The target is an ankyrin domain-containing protein from Arcobacteraceae.

Target sequence: MCSNIFLNSKLNQKNSSTIFTELIENNSWDILIKMFSLRILDVNTRDCKGRNALYWAMLKNKADVIKILIDLNIDQFVSPNLLAMNFAVYLDNVKVLRCLKNCGLDLDVIDEVNTTPLIYAILYKKSNSIKFLLSNGADVNHEDFMGNCPKNLI

Starting minibinder sequence: MTVPFLYRVFDILMSRPRSLLETAREELGMPDAEVEAEEREFERFMRGRLRKQVRKARRRARAQ

Backbone model:
């Protein structure tokens, strides 16, 4: 037992990433959340491609897990340079979008290129996301660094 | 905004579809052709926006 690589190395960053990845692959969400709550595993642990638990919960459509992770203050950059709200738009998943909104995330969050989820929804032609964002008051007047503005694109 | 800054913004935007599309491809089973078509269309549109913004930035610089 003590010679098990899992037990001997659970605290370093690489072994945390391995444990995290295995829990995600096995859909062991209750165990993963328990480990986060007990601080055995950092809530912002990432897999080898930089994706955190919120990324995977959103991809797997786990609204209950999404709420818990946000309450644990997980990083909203779900992968390098990708904000959770923009990822929800790409997935075009209204259940996930609504979950993020109800958790208090900003529908008009601005990224490093001054773009918003609504602009991304229009550019990627994510029809369900456009409808959701507009019906929930997303800003149609914002202009990103490339000159994209929703009111001129709709 | 300066012309070099606009090209940096464009480079950032072009790098993102790969990260999103890799995951969608693997987990959602999206066909490669559909993913590649989406990427090409996004890039084509953004090159048009970049050209417009570069022209605007050059006009602004000459007016100073």
């Amino acid at each position: 037992m003590c010679s098990n690589i899992f037990l001997n190395s659970k605290l370093n960053q690489k072994n945390s990433s391995t444990i995290f990845t295995e829990l995600i692959e096995n859909n062991s969400w209750d165990i993963l959340i328990k480990m986060f709550s007990l601080r055995i595993l950092d809530v912002n642990t990432r897999d080898c491609k930089g994706r955190n638990a919120l990324y995977w919960a959103m991809l797997k459509n786990k609204a209950d897990v999404i709420k818990i992770l946000i309450d644990l203050n997980i990083d909203q950059f779900v992968s390098p340079n990708l904000l959770a709200m923009n990822f929800a738009v790409y997935l075009d998943n209204v259940k996930v979008l609504r979950c993020l909104k109800n958790c208090g995330l900003d529908l008009d969050v601005i990224d490093e290129v001054n773009t918003t989820p609504l602009i991304y929804a229009i550019l990627y032609k994510k029809s369900n996301s456009i409808k959701f964002l507009l019906s929930n008051g997303a800003d149609v007047n914002h202009e990103d660094f490339m000159g994209n503005c929703p009111k001129n694109l709709i | 905004m300066t012309v070099p800054f606009l090209y940096r913004v464009f480079d950032i935007l072009m790098s993102r579809p790969r990260s999103l599309l890799e995951t969608a491809r693997e987990e959602l089973g999206m066909p490669d052709a559909e993913v590649e078509a989406e990427e090409r269309e996004f890039e084509r549109f953004m090159r048009g926006r970049l050209r417009k913004q570069v022209r605007k930035a050059r006009r602004r610089a000459r007016a100073q």

All structures and binding effects here are computed, and only experiments could confirm them.

## Variant 1: L21D

L21D, in the binder's first helix, gives a large predicted loss against the starting design. The leucine rests against target Y90, whereas with aspartate the binder has no reliable modelled position on the target. A short, charged side chain is probably a poor substitute for a hydrophobic one beside this aromatic ring.

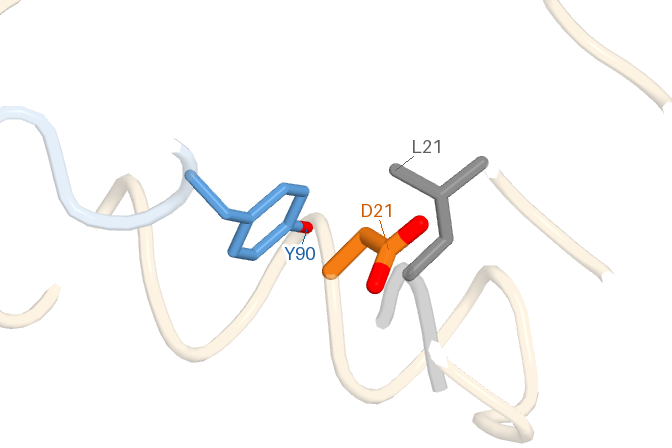
L21D beside target Y90, with the old side chain in gray, the new one in orange and the target in blue. Here and below, any dashes link polar atoms that lie close in one sampled model; the text goes by what most predictions agree on, which may be fewer bonds.

## Variant 2: T23F

With T23F in helix 1, computed binding goes down. The threonine hydrogen bonds to target R51 and Y55; phenylalanine instead lies against target Y55, L59, F87 and L91. The binder's L20 backbone gains a hydrogen bond to target Y90, but binder E38 loses that tyrosine and binder E27 loses target L59. The added hydrophobic contact apparently does not repay what is given up.

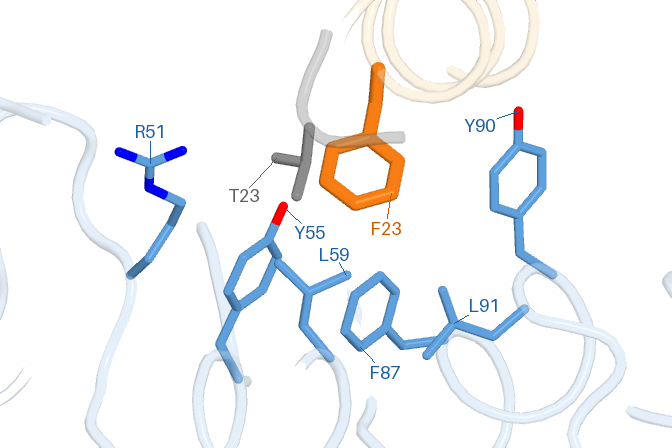
T23F among target R51, Y55, L59, F87, Y90 and L91.

## Variant 3: L28V

The helix 1 edit L28V underperforms the incumbent in silico. Leucine reaches target L91, while the shorter valine only grazes target L59 and L91. Packing also lapses between binder L13 and target Y120, and between binder E38 and target Y90. This hydrophobic patch seems to need leucine's reach.

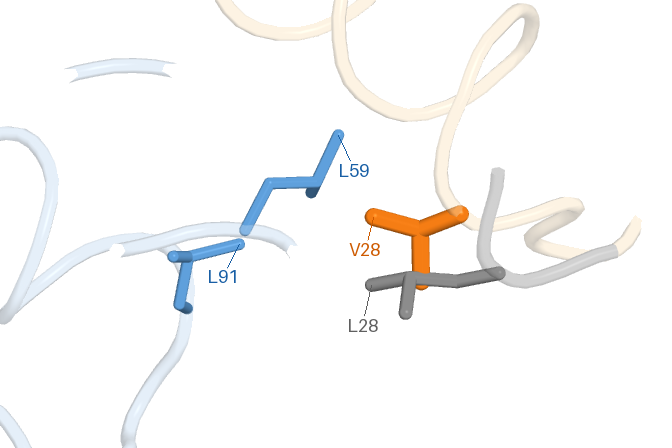
L28V with target L59 and L91.

## Variant 4: R16E

R16E reverses a charge in helix 1 and is predicted to diminish binding sharply. Arginine forms salt bridges with target D111 and E112 and a hydrogen bond with target Y120. With glutamate, no convincing complex emerges, probably because an acid facing acids turns attraction into repulsion.

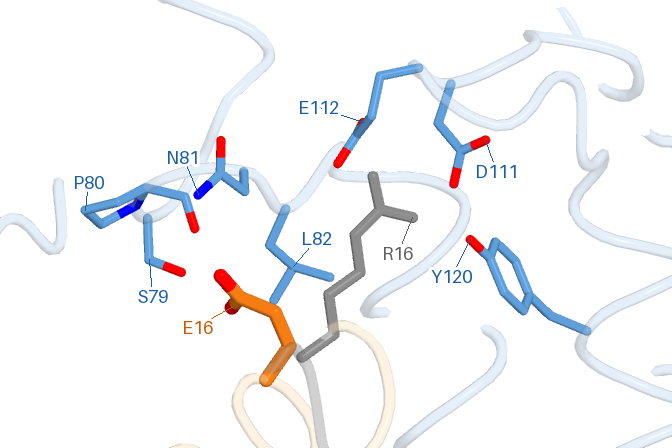
R16E and nearby target residues, including D111, E112 and Y120.

## Variant 5: M1W

M1W, in the binder's N-terminal loop, is predicted to be neutral and is not kept. Methionine lies against target F145, but tryptophan finds no lasting partner. Elsewhere, binder S19 gains a hydrogen bond to target S79. The terminal contact appears to contribute little.

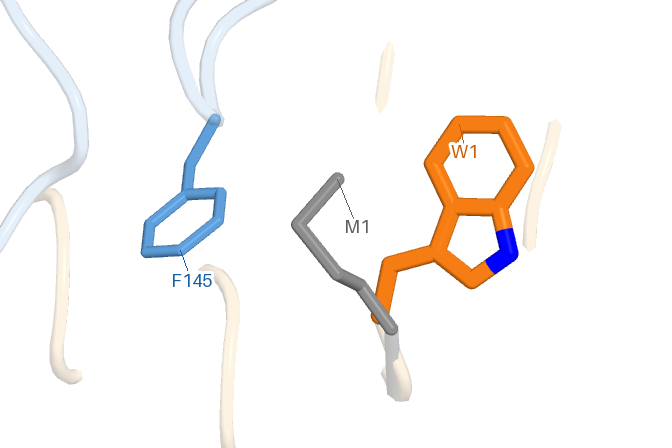
M1W with target F145.

## Variant 6: R49A

Computed binding goes down steeply with R49A in helix 2. Arginine hydrogen bonds to a target loop, at N148 and the backbone of M146 and G147. Alanine's methyl group cannot make such bonds, and the binder's placement becomes uncertain, which suggests that a polar link to this loop matters.

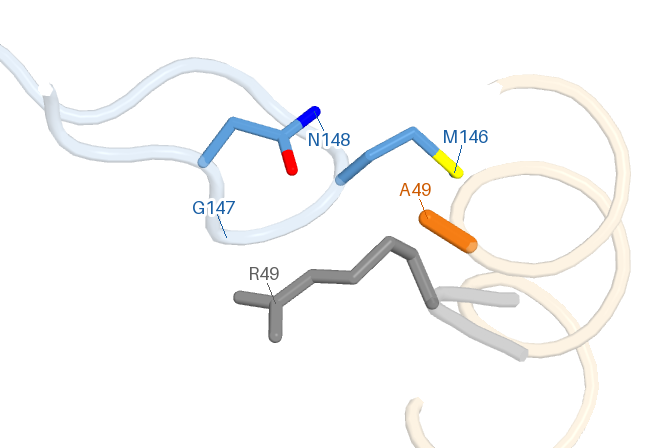
R49A, laid onto the earlier design's pose, with target M146, G147 and N148.

## Variant 7: L6I

L6I in helix 1 is predicted to be strongly deleterious. Leucine sits against target M146, and the isoleucine variant yields no dependable bound structure. The two are equal in size and similarly hydrophobic, so isoleucine's branch next to the backbone may fit the helix less well. The contacts alone do not explain so large an effect.

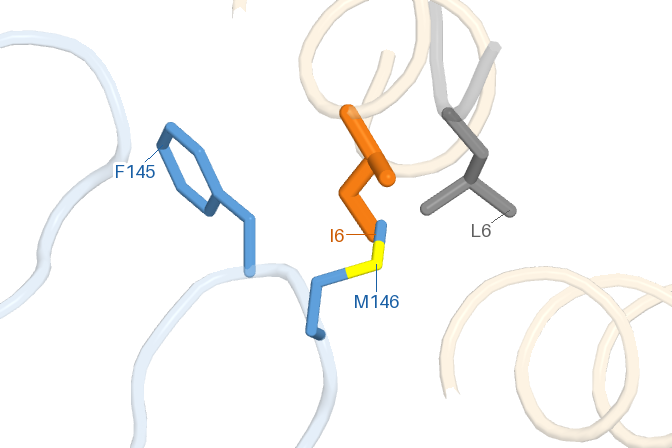
L6I, overlaid on the earlier design's pose, with target F145 and M146.

## Variant 8: R49Q

R49Q in helix 2 outperforms the starting design in silico and becomes the incumbent. Glutamine keeps the hydrogen bond to target N148 while giving up those to the backbone of target M146 and G147. Binder S19 gains a hydrogen bond to target S79, and binder L13 stops packing against target Y120. Taken with R49A, this suggests that the N148 bond is sufficient here, though the source of the gain is unclear.

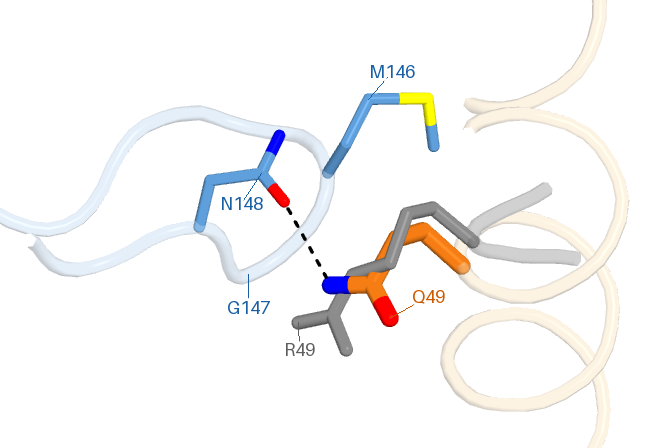
R49Q beside target M146, G147 and N148.

## Variant 9: L50P

L50P, in helix 2, brings a large predicted loss. Leucine contacts target M146, and with proline the complex can no longer be modelled with confidence. Proline lacks the backbone NH that a helix uses for hydrogen bonding, so it probably distorts this segment, including binder Q49, as well as removing a hydrophobic contact.

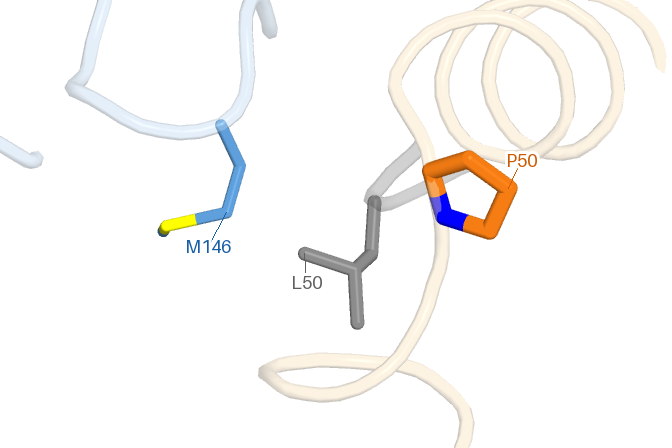
L50P with target M146.

## Variant 10: S19M

S19M in helix 1 leaves computed binding about level, and the incumbent stands. Serine's hydrogen bond to target S79 gives way to methionine packing against target P80. Other contacts shuffle: binder L13 regains target Y120, binder L20 picks up target Y124, binder L28 trades target L91 for L59, and binder E38 stops packing with target Y90 and Y124. These changes may roughly cancel.

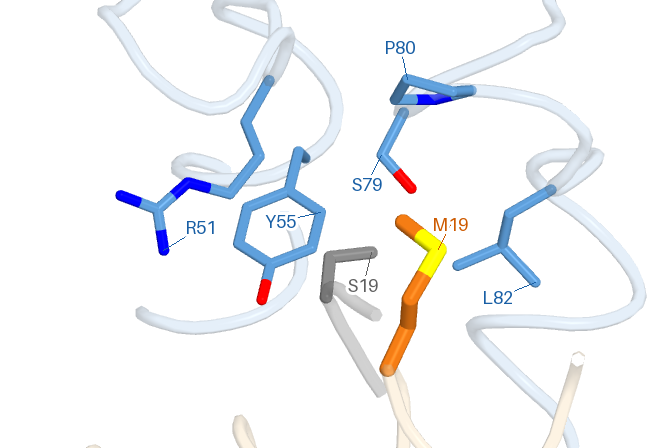
S19M among target R51, Y55, S79, P80 and L82.

## Variant 11: E26D

E26D in helix 1 is predicted to boost binding and is carried forward with R49Q. Both acids form a salt bridge with target K49. With the shorter one, binder L20, T23 and L28 gain packing against target Y124, Y55 and L59, respectively, while binder S19 loses its bond to target S79. The benefit may come from how the helix settles, since the charge pairing is unchanged.

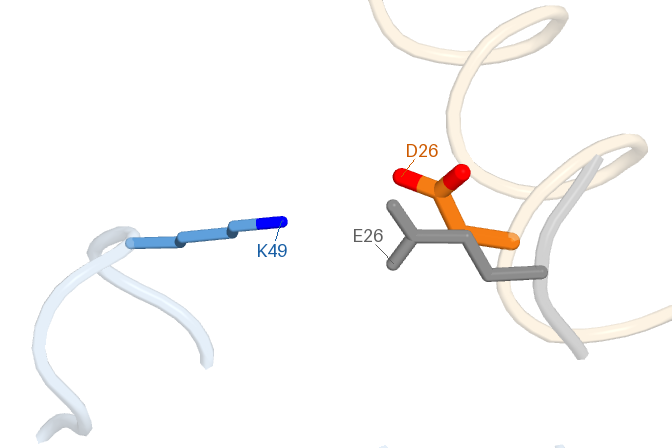
E26D with target K49.

## Variant 12: V35A

The helix 2 edit V35A underperforms the incumbent in silico by a wide margin. Valine has no consistent contact with the target, yet the alanine variant has no well-defined binding mode. Interface contacts do not account for this; valine may help hold the binder's own helices together.

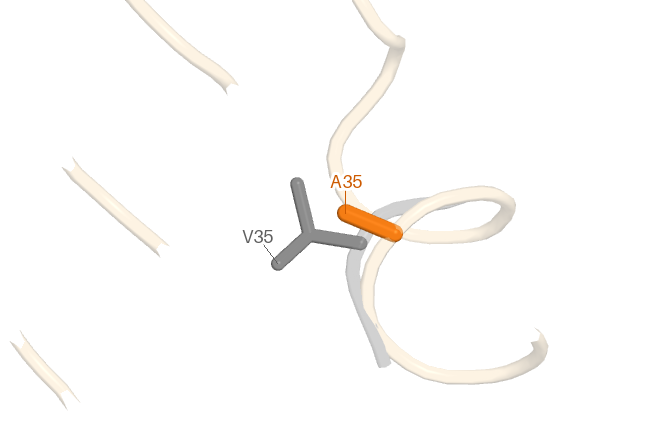
V35A, laid onto the earlier design's pose, with no target residue near enough to draw.

## Variant 13: Q49A

Q49A in helix 2 is predicted to diminish binding greatly. Glutamine's hydrogen bond to target N148 disappears, and alanine only brushes target M146 and N148. Binder T23 also loses its packing against target Y55. Alanine has now fared badly in place of both arginine and glutamine, pointing again to the bond they share.

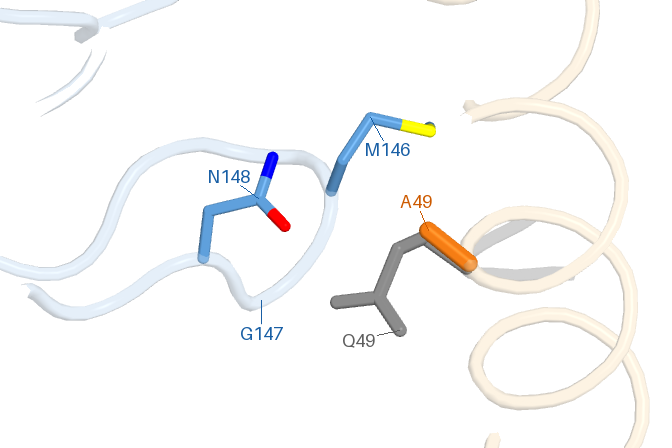
Q49A beside target M146, G147 and N148.

## Variant 14: P17A

P17A, within helix 1, gives a large predicted gain and joins E26D and R49Q in the incumbent. Proline and alanine alike make only glancing contact with target Y124. Binder Q49 gains packing against target M146, while binder L6 loses it. Binder T23 also stops packing against target Y55, and binder E38 loses its hydrogen bond to target Y90.

These contacts hardly explain the gain. A likelier cause lies in the backbone: alanine favors a helix where proline disrupts one, and may steady the stretch carrying binder R16 and L20.

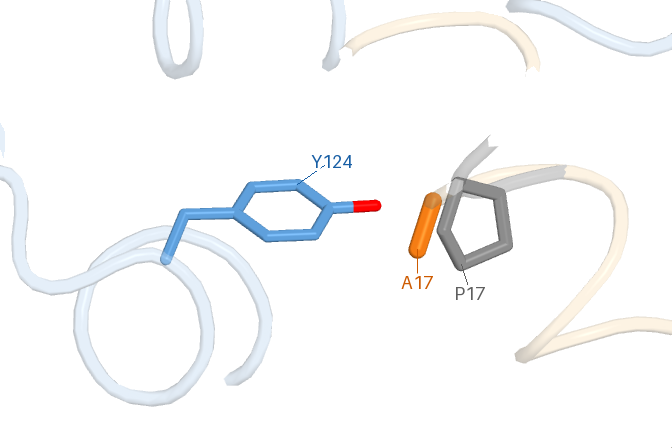
P17A with target Y124.

## Variant 15: T23K

T23K in helix 1 is predicted to be deleterious. Lysine lies against target Y55 without threonine's hydrogen bond to it. Binder D26 loses its salt bridge to target K49, binder E27 shifts from target W56 to Y55, and the binder's L20 backbone gains a hydrogen bond to target Y90. As with T23F, a larger side chain seems to sacrifice a well-placed hydroxyl and unsettle its neighbors.

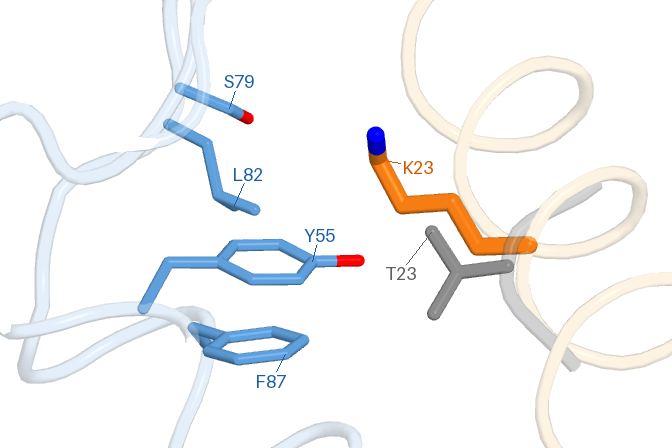
T23K among target Y55, S79, L82 and F87.

## Variant 16: D26E

D26E restores the original glutamate in helix 1 and is predicted to be neutral, so aspartate stays. The salt bridge to target K49 persists, and no other contact changes. Aspartate's earlier advantage is not seen now that the binder has A17, suggesting that the preferred length depends on the surrounding helix.

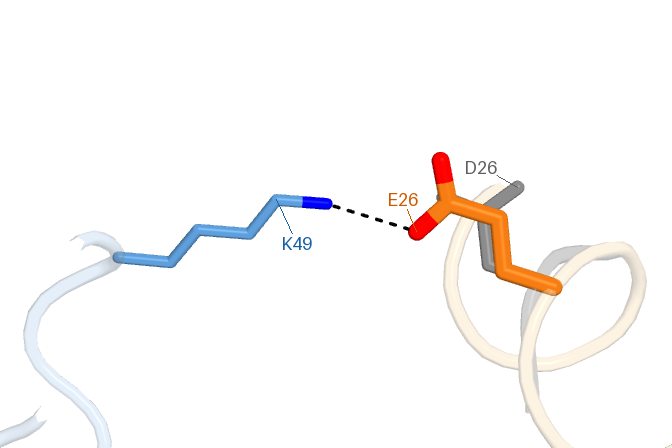
D26E with target K49.

## Variant 17: F5Y

With F5Y in helix 1, computed binding holds about steady, and the incumbent keeps phenylalanine. Either ring sits against target F145. The added hydroxyl gains no partner on the target, so the shared aromatic surface is probably what counts.

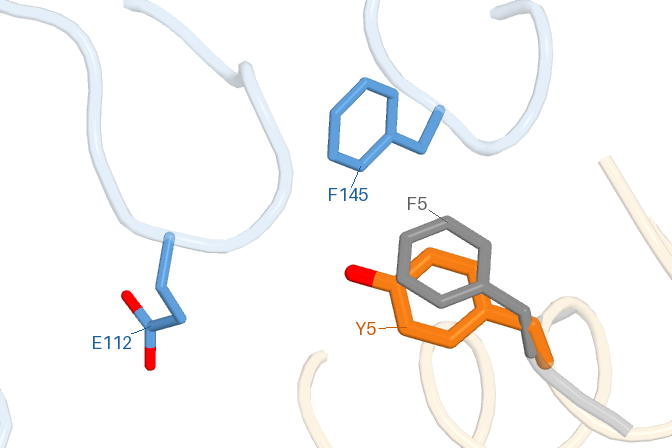
F5Y with target E112 and F145.

## Variant 18: Q49R

Q49R returns arginine to helix 2 and roughly matches the incumbent in silico, so glutamine remains. Both residues contact target M146 and hydrogen bond to target N148. Arginine adds bonds to the backbone of target M146 and G147, but binder F45 loses contact with target L153. Again the extra bonds bring no evident benefit, and glutamine's earlier edge appears to depend on the rest of the binder.

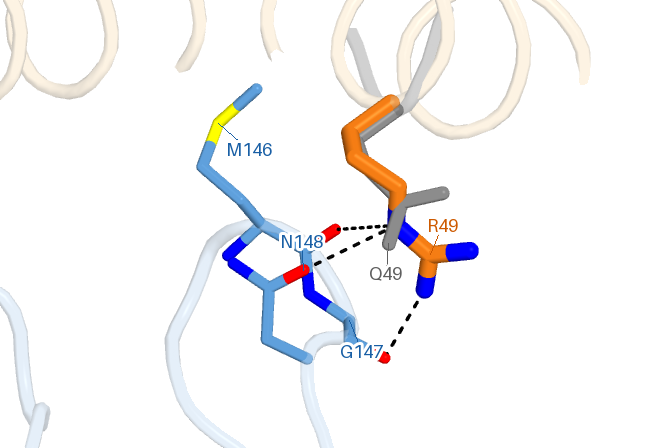
Q49R beside target M146, G147 and N148.

## Variant 19: Q53V

Q53V in helix 2 produces no clear predicted gain or loss and is not adopted. Valine rests against target M146 as glutamine does. Binder L6 regains contact with that methionine while binder Q49 loses it. Modest packing seems to suffice at position 53, with no need for the amide.

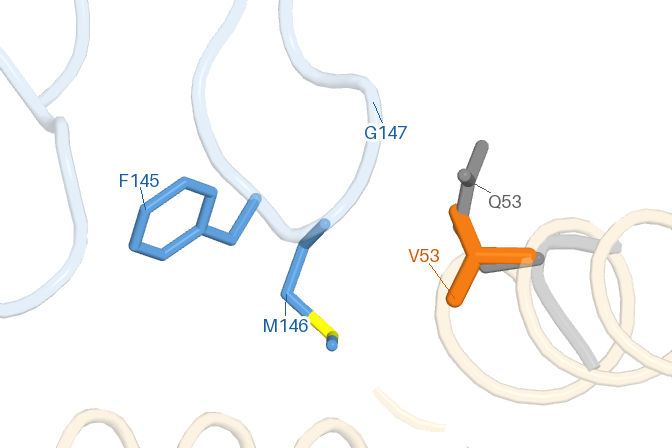
Q53V with target F145, M146 and G147.

## The final design

The best design overall carries P17A, E26D and R49Q, and it far outperforms the starting design in silico.

Final sequence: MTVPFLYRVFDILMSRARSLLETARDELGMPDAEVEAEEREFERFMRGQLRKQVRKARRRARAQ

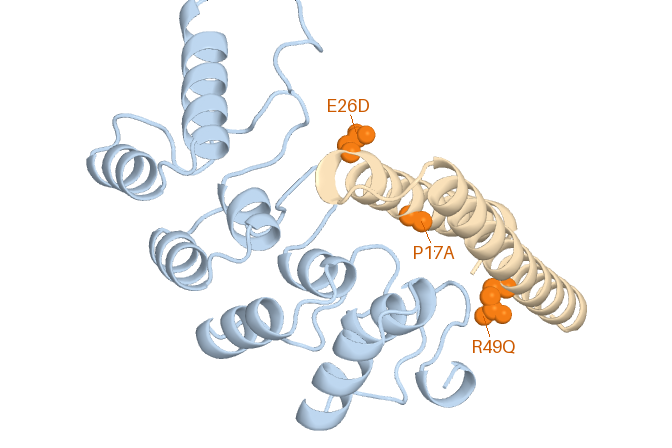
The whole final complex, with the target in pale blue, the binder in pale orange and the side chains changed by P17A, E26D and R49Q as orange spheres.

## What this target wants from a binder

The predictions favor well-matched polar anchors. These are arginine at binder position 16, facing target D111, E112 and Y120, and glutamine or arginine at 49, reaching target N148. Threonine is preferred at binder position 23 for its hydrogen bond to target Y55, and either acid at 26 pairs with target K49.

Hydrophobic packing surrounds these anchors in the modelled complex. Binder F5, V9, L13, M46 and L50 cover target V113, F145 and M146, while binder L20, A24, F42 and F45 meet the patch around target Y90, L123 and Y124. Of these, only positions 5 and 50 were varied: 5 accepts tyrosine, and 50 does not tolerate proline. The predictions also favor keeping binder L6, L21, L28 and V35, although only L28 steadily touches the target in the final complex. Binder positions 1, 19 and 53 tolerate the edits tried.

On the binder, the predictions argue against an acid at 16 or 21, a large side chain at 23, alanine at 35 or 49, and β-branched replacements at 6 or 28. They strongly disfavor proline at the helical positions 17 and 50, which suggests that regular helices matter alongside the side chains they present.